Biochemist: How does the starting design, a minibinder of 63 residues, sit on its target, a bacteriocin immunity protein from Bacillota?

Target: MKINDSSLKEILIKAKNQSDVVTDLKAQELIEGALEKLDKKTNVKRVIFNLKQDINMYSVAHGFKLPETLTKLQLLLDKDPDKWAGAGETLSLTNF

Starting design: SKIELLQIFLFISNMGKYMSKEELIEILKKNVKDKEIYELFIRFVEEYNEETKEELLDLILKQ

Here is the predicted structure of the unmutated complex.
Amino acid sequence: MKINDSSLKEILIKAKNQSDVVTDLKAQELIEGALEKLDKKTNVKRVIFNLKQDINMYSVAHGFKLPETLTKLQLLLDKDPDKWAGAGETLSLTNF
Amino acid sequence: SKIELLQIFLFISNMGKYMSKEELIEILKKNVKDKEIYELFIRFVEEYNEETKEELLDLILKQ
């Protein structure tokens, strides 16, 4: 199944607008960097891989204290791409 | 906290194949205080399969 850059872009925009991301400069930089790569037509799977790596490195560097939205984003990025259509709704809901 | 445990879980799930078991165990010793959760994390690192991954995730979500 081919991953759609529109679906990923929508997810990232919703994540960026969450209050716990708006107040975290590094989280904003990671998400905006991924959005820029999508605007430049970078392969979507490469964008996902790099974003997951970036979030994990940020996590360990900060003692595993990230905005909850980034943790939800990581969980979503690990899931089957075909299920991303409802993922924006999941980021709006707290399941933790 | 539950969020910290989830972040550790995701880190190991995604980065564990690039790191030695010794490095992963050191991260667990520093960051996981609950003995039951720590032991399940160790099993996940040693076995690294979907069954232990799901068992660990379920335990974390119950916290």
């Amino acid at each position: 199944m081919k991953i759609n850059d529109s679906s990923l872009k929508e997810i990232l925009i919703k994540a960026k607008n969450q209050s716990d991301v708006v107040t975290d400069l590094k989280a904003q930089e990671l998400i905006e960097g991924a959005l820029e790569k999508l605007d430049k037509k970078t392969n979507v799977k490469r964008v996902i891989f790099n974003l997951k790596q970036d979030i994990n490195m940020y996590s360990v560097a900060h003692g595993f204290k990230l905005p909850e939205t980034l943790t939800k984003l990581q969980l979503l990025l690990d899931k089957d791409p075909d299920k991303w259509a409802g993922a924006g709704e999941t980021l709006s809901l707290t399941n933790f | 906290s539950k969020i910290e445990l989830l972040q550790i879980f995701l880190f190991i799930s995604n980065m564990g194949k690039y790191m030695s078991k010794e490095e992963l165990i050191e991260i667990l010793k520093k960051n996981v205080k609950d003995k039951e959760i720590y032991e399940l994390f160790i099993r996940f690192v040693e076995e690294y399969n979907e069954e232990t991954k799901e068992e660990l995730l379920d335990l974390i979500l119950k916290q």

Structural biologist: It has no position that can be trusted. All the structures and binding changes here come from computational prediction, and none has been measured.

Biochemist: The first variant makes Leu6→Met and Asn14→Asp in the binder's first helix. What happens?

Structural biologist: Neither original residue has a known partner, and predicted binding is essentially unchanged. A more flexible hydrophobic side chain and an added negative charge leave the placement unresolved, so the starting design stays.

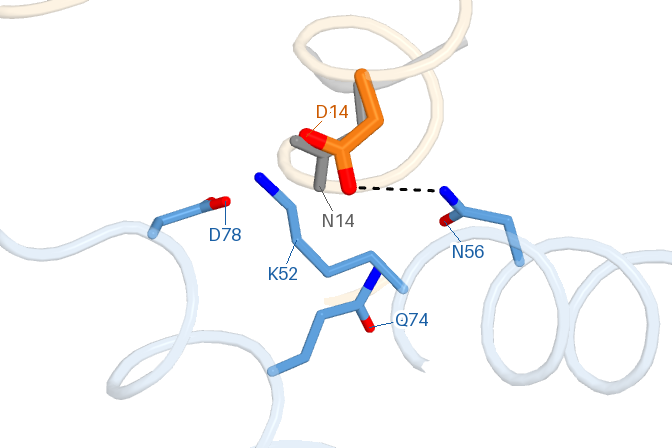
Asn14→Asp, with the old side chain gray, the new one orange, and target Lys52, Asn56, Gln74 and Asp78 blue. Dashes in these pictures mark polar contacts in a single prediction; only those that persist from model to model count as bonds in the text.

Biochemist: What about Asn14→Tyr, with Asn31→Phe in the second helix?

Structural biologist: Again there are no reliable contacts to start from. The pair is predicted to be harmless but brings no gain. Two extra aromatic rings fail to settle the binder, and neither is kept.

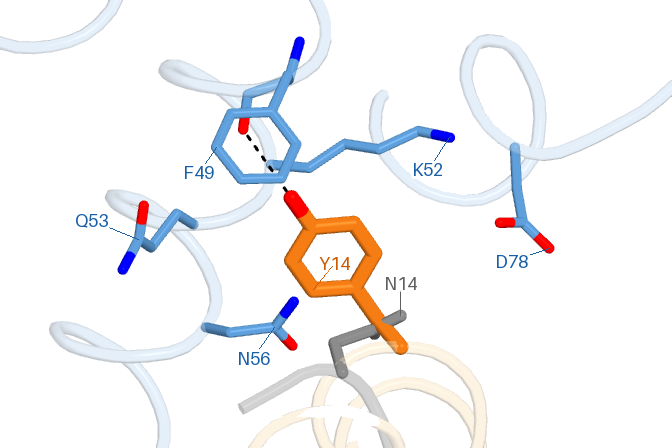
Asn14→Tyr, with target Phe49, Lys52, Gln53, Asn56 and Asp78.

Biochemist: And Gln7→Phe with Phe11→Asn, moving a ring one turn along the first helix?

Structural biologist: Their partners in the starting design are unknown too. This variant is less likely to bind, by the model, and is dropped. Its placement remains uncertain, so contacts cannot say why.

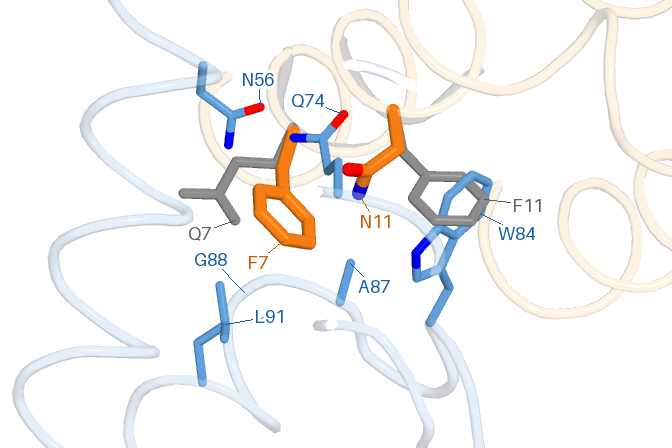
Gln7→Phe and Phe11→Asn, with the old binder laid onto the new pose and target residues including Asn56, Gln74 and Trp84.

Biochemist: What does Leu10→Ile do alone, in the middle of that unplaced helix?

Structural biologist: The modelled interface improves, making this the best design so far. The first helix now lies along the target, with Ile10 against target Gln74 and Leu75. The two side chains are isomers, so shape probably matters: branching nearer the backbone may fit this surface better.

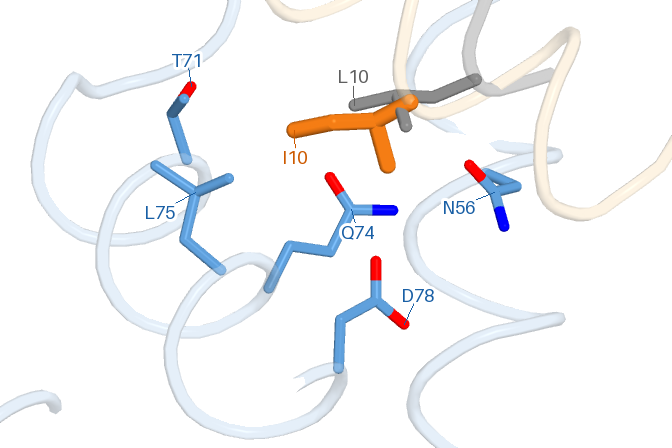
Leu10→Ile, with target Asn56, Thr71, Gln74, Leu75 and Asp78.

Biochemist: From there, what about Ile3→Glu with Ile10→Leu?

Structural biologist: Ile3 grazes target Glu68 and Thr71, while Ile10 rests on target Gln74 and Leu75. Predicted affinity decreases, and the binder loses its defined position. Restoring leucine could explain that, though an acid near target Glu68 may contribute. Both isoleucines stay.

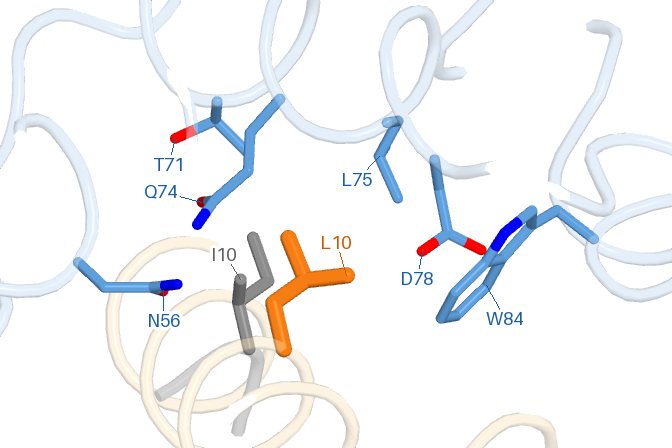
Ile10→Leu, with target residues including Thr71, Gln74, Leu75 and Trp84.

Biochemist: How about Phe11→Leu, with Ile27→Leu in the second helix?

Structural biologist: Phe11 lies against target Asn56, Val60 and Phe64, and Ile27 also meets Phe64. The modelled interface deteriorates sharply, leaving no dependable placement. Both replacements are hydrophobic, which suggests that this patch needs particular sizes and shapes as well.

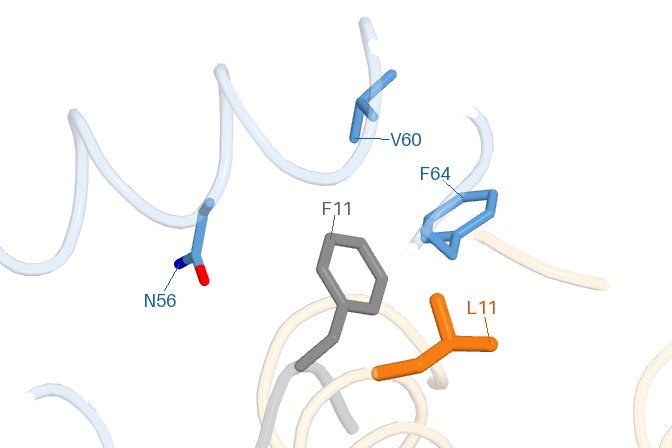
Phe11→Leu, with target Asn56, Val60 and Phe64.

Biochemist: And Tyr18→Phe with Asn31→Ile?

Structural biologist: Tyr18, late in the first helix, brushes target Phe49 and Gln53, and Asn31 leans on target Phe64. The pair is predicted to be very harmful, and the binder's position becomes unclear. Isoleucine's branching may fit poorly where the amide sits, but this variant cannot separate the two mutations.

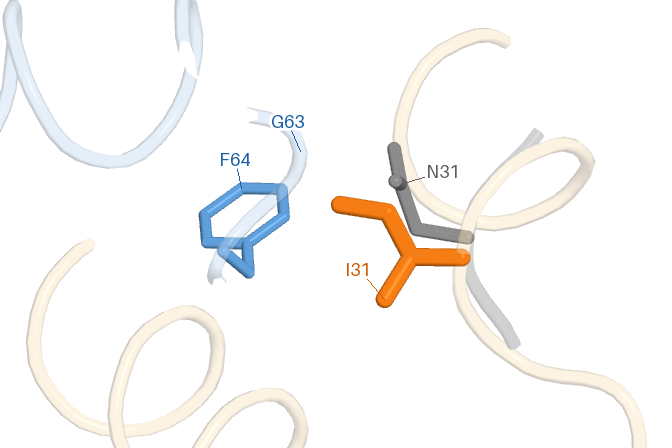
Asn31→Ile, with the variant laid onto the earlier design's pose beside target Gly63 and Phe64.

Biochemist: What about Phe11→Arg by itself?

Structural biologist: That replaces the ring lying across target Asn56, Val60 and Phe64. Predicted binding is greatly reduced, and no new contacts can be assigned. Burying a charge against valine and phenylalanine probably costs hydration with little in return.

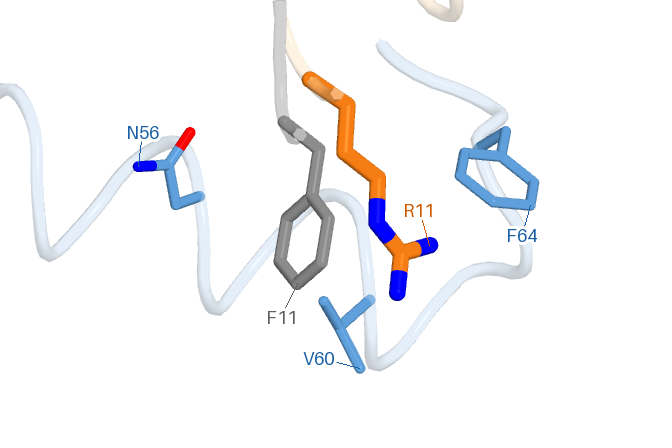
Phe11→Arg, with target Asn56, Val60 and Phe64.

Biochemist: How does Met15→Tyr with Asn31→Ser fare?

Structural biologist: Met15, in the first helix, touches target Asn56, and Asn31 touches target Phe64. By the model, this variant is far less likely to bind, and it finds no settled position. Tyrosine may be too rigid to replace methionine, or serine too short to reach the target's ring.

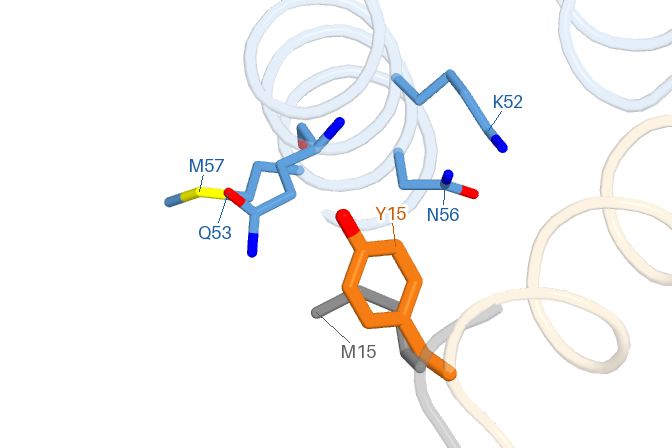
Met15→Tyr, with target Lys52, Gln53, Asn56 and Met57.

Biochemist: And Gln7→Phe with Ile27→Tyr?

Structural biologist: Gln7 hydrogen-bonds to target Ser59, Thr71 and Gln74 and nestles against Phe64 and Leu66. Ile27 meets that same Phe64. Predicted affinity decreases steeply, and the arrangement becomes uncertain. Phenylalanine cannot make those hydrogen bonds, and two larger side chains may crowd the patch.

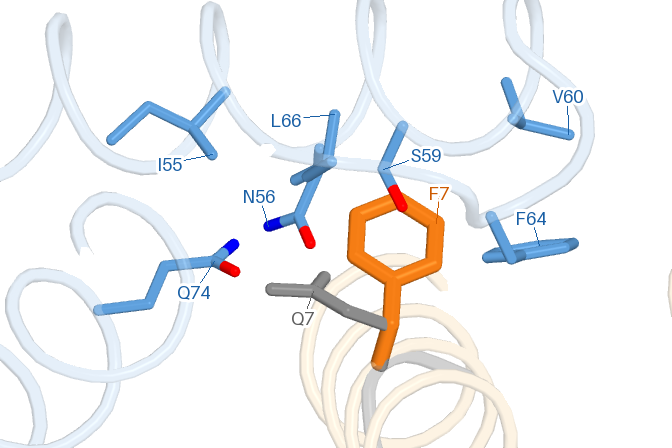
Gln7→Phe, with the variant laid onto the earlier design's pose and target residues including Ser59, Phe64, Leu66 and Gln74.

Biochemist: What does Ile8→Leu do?

Structural biologist: Ile8 is another first-helix neighbour of target Phe64. The swap is predicted to be very harmful, with no reliable placement afterward. As at binder position 10, the location of the branch seems to matter. The best design so far still carries only Leu10→Ile.

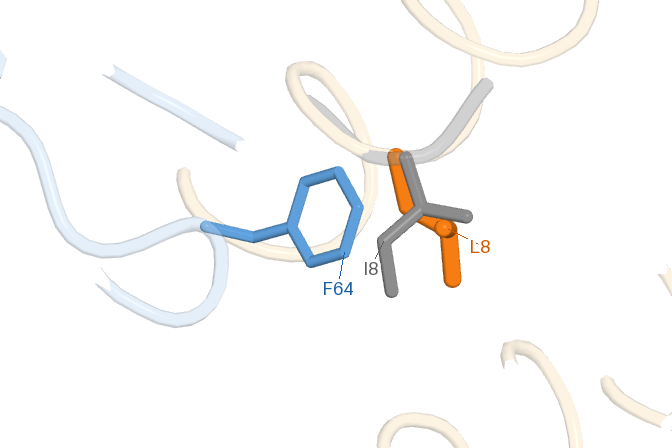
Ile8→Leu, with target Phe64.

Biochemist: What about Leu5→Tyr with Gln7→Glu?

Structural biologist: Leu5 has no lasting contact with the target, while Gln7 bonds to target Ser59, Thr71 and Gln74. Predicted binding is improved, and both mutations are carried forward. Tyr5 also lacks a steady partner. Glu7 keeps the packing against target Phe64, Leu66 and Thr71 but hydrogen-bonds only to Thr71. The contacts don't explain the gain.

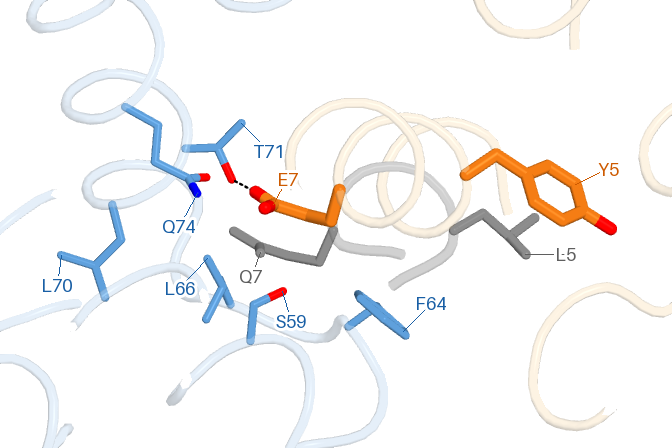
Gln7→Glu and Leu5→Tyr, with target residues including Ser59, Phe64, Leu66 and Thr71.

Biochemist: And Glu4→Phe in the first helix, with Glu54→Gly in the fourth?

Structural biologist: Glu4 forms a salt bridge with target Lys65, and binder Glu54 has no consistent target partner. Predicted affinity increases, so both mutations stay. Phe4 now meets target Phe64, while Gly54 remains unengaged. Binder Lys2 and Lys53 also reach target Thr90 and Lys83, respectively. Aromatic packing may be worth more than a salt bridge that competes with water, though the glycine could contribute.

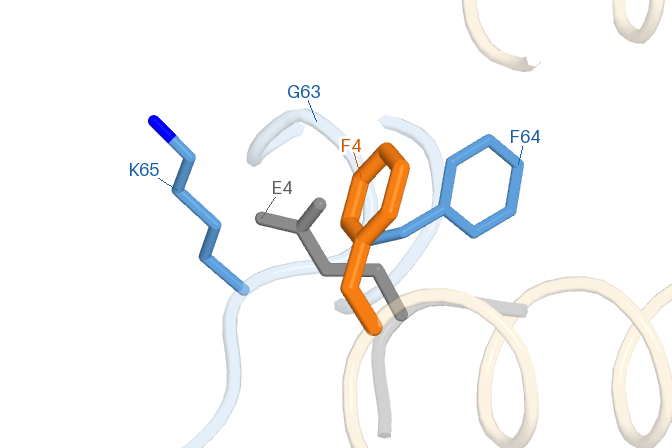
Glu4→Phe, with target Gly63, Phe64 and Lys65.

Biochemist: What happens with Ser13→Asp and Tyr18→Phe, both in the first helix?

Structural biologist: Ser13 skims target Lys83 and Trp84, and Tyr18 skims target Phe49 and Gln53. The pair is predicted to be helpful and is kept. Asp13 forms a salt bridge with target Lys83, despite the like charge of Asp78 nearby, and Phe18 settles against target Phe49. Binder Asn14 gains a hydrogen bond to target Asn56, while Leu6 loses target Ala87. Either the charge pair or the ring packing could be responsible. Phe18's acceptance here also casts suspicion on Asn31→Ile in the earlier pairing.

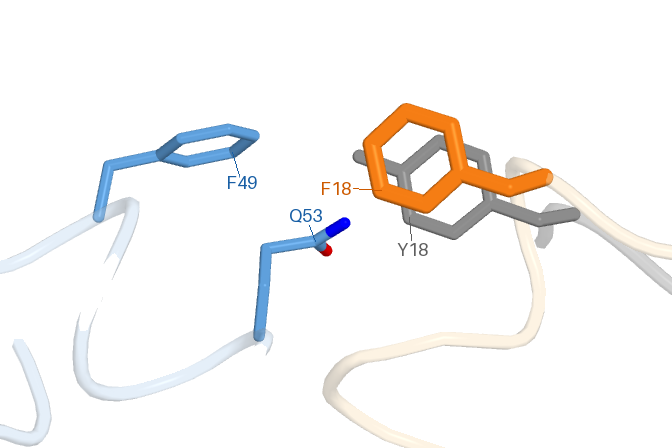
Tyr18→Phe, with target Phe49 and Gln53.

Biochemist: How about Glu7→Thr, with Tyr48→Asp in a binder loop?

Structural biologist: Glu7 touches target Phe64 and Leu66 and bonds to Thr71, whereas Tyr48 has no stable target contact. The modelled interface improves, and both join the best design so far. Thr7 keeps those partners, and Asp48 acquires none. Binder Ile3 now rests against target Glu68 and Thr71, and Leu6 against that same threonine. A shorter side chain may let the helix sit closer, although the loop mutation could matter too.

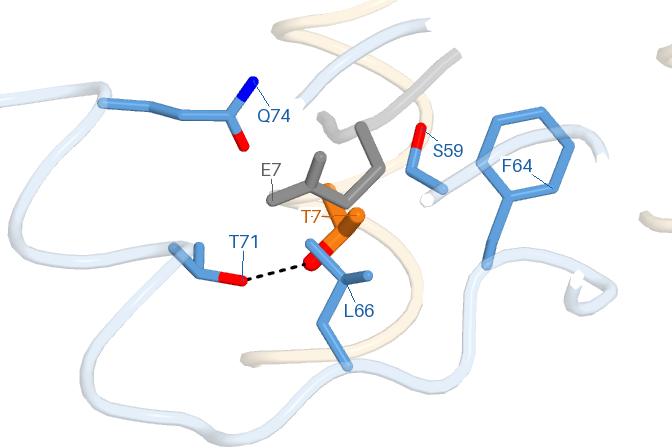
Glu7→Thr, with target Ser59, Phe64, Leu66, Thr71 and Gln74.

Biochemist: And Thr7→Gln with Ile10→Phe?

Structural biologist: Thr7 has the contacts just described, and Ile10 sits on target Gln74 and Leu75. Predicted binding is strongly reduced. Gln7 regains hydrogen bonds to target Ser59 and Gln74, Phe10 extends to target Asp78, and Phe11 gains a backbone hydrogen bond with target Asn56. However, binder Phe9 leaves target Trp84, Asp13 loses its salt bridge, and Asn14 loses its bond to target Asn56. The added bulk may shift the helix, gaining local contacts at the expense of others.

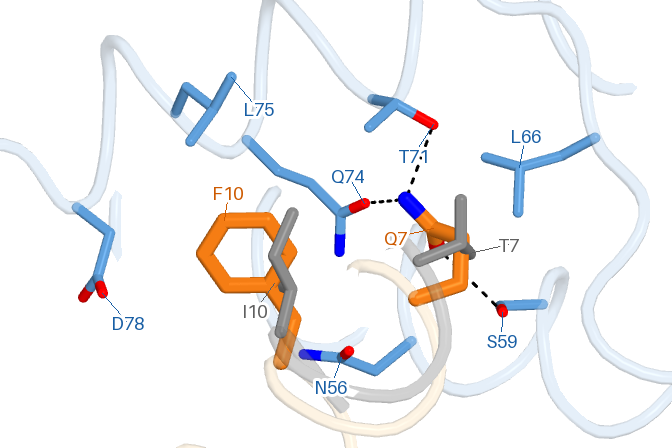
Thr7→Gln and Ile10→Phe, with target residues including Ser59, Thr71, Gln74, Leu75 and Asp78.

Biochemist: What does Phe11→Leu do alone?

Structural biologist: Phe11 still spans target Asn56, Val60 and Phe64. The variant is much less likely to bind, by the model. Leu11 touches the same residues, but binder Phe18 parts from target Phe49. Together with the arginine result, this suggests that a broad, flat ring seats the helix in a way those replacements cannot.

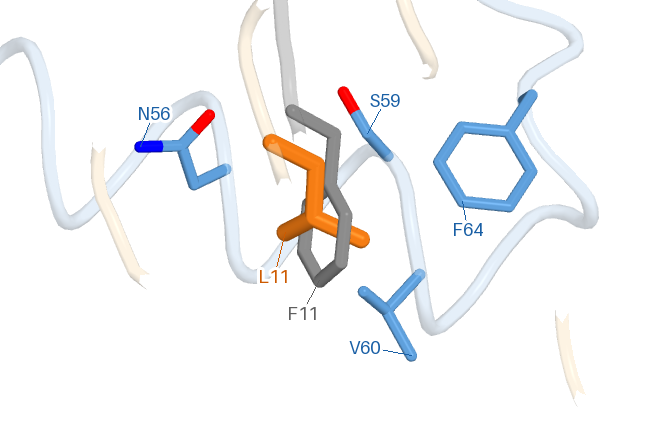
Phe11→Leu, with target Asn56, Ser59, Val60 and Phe64.

Biochemist: And Phe18→Val with Asn31→Leu?

Structural biologist: Phe18 contacts target Phe49, and Asn31 contacts target Phe64. The modelled interface deteriorates greatly. Leu31 keeps its partner, but Val18 has no steady one, and binder Asn14 loses its bond to target Asn56. Valine is probably too short, though losing the amide at position 31 may also hurt.

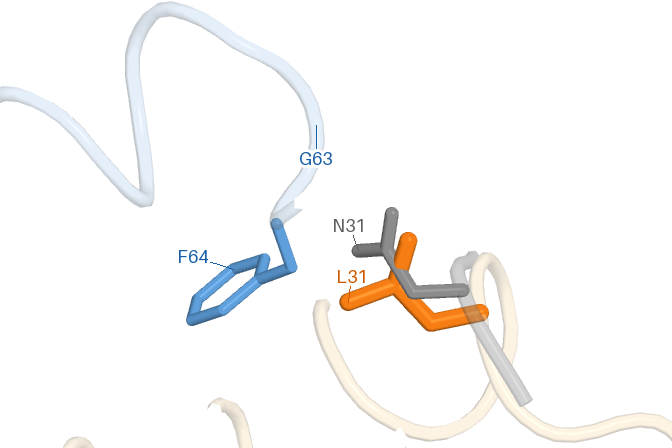
Asn31→Leu, with target Gly63 and Phe64.

Biochemist: Which design is best overall?

Structural biologist: The one combining Glu4→Phe, Leu5→Tyr, Gln7→Thr, Leu10→Ile, Ser13→Asp, Tyr18→Phe, Tyr48→Asp and Glu54→Gly. Its predicted binding is greatly improved over the start, and its interface is modelled with confidence.

Its sequence: SKIFYLTIFIFIDNMGKFMSKEELIEILKKNVKDKEIYELFIRFVEEDNEETKGELLDLILKQ

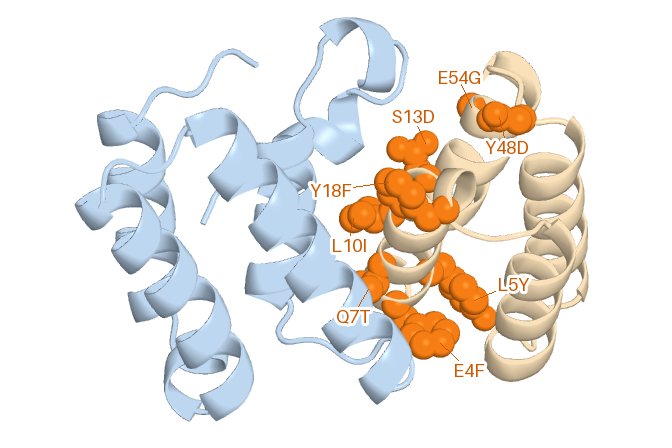
The whole final complex, with the target pale blue, the binder pale orange, and side chains that differ from the start as orange spheres.

Biochemist: So what does this target want from a binder?

Structural biologist: The predictions favor one closely fitted helix, supported by its neighbours. Target Phe64 is the hub, surrounded by binder Phe4, Thr7, Ile8, Phe11, Ile27 and Asn31. The clearest preferences, from single mutations, are phenylalanine at binder position 11 and isoleucine over leucine at 8 and 10.

Paired mutations point more tentatively to rings at binder positions 4 and 18, facing target Phe64 and Phe49, a short hydrogen-bonding side chain at 7 for target Thr71, and an acid at 13 for target Lys83. In the final model, binder Asn14 also bonds to target Asn56 and Asp78, binder Phe9 and Leu57 meet target Trp84, and binder Lys2 pairs with target Glu89.

The predictions disfavor arginine or leucine at binder position 11. Less certainly, they argue against large rings at 7 and 10, a small side chain at 18, and replacing Ile27 or Asn31. They seem to reward fit along the whole helix more than extra hydrophobicity or hydrogen bonds at any one spot.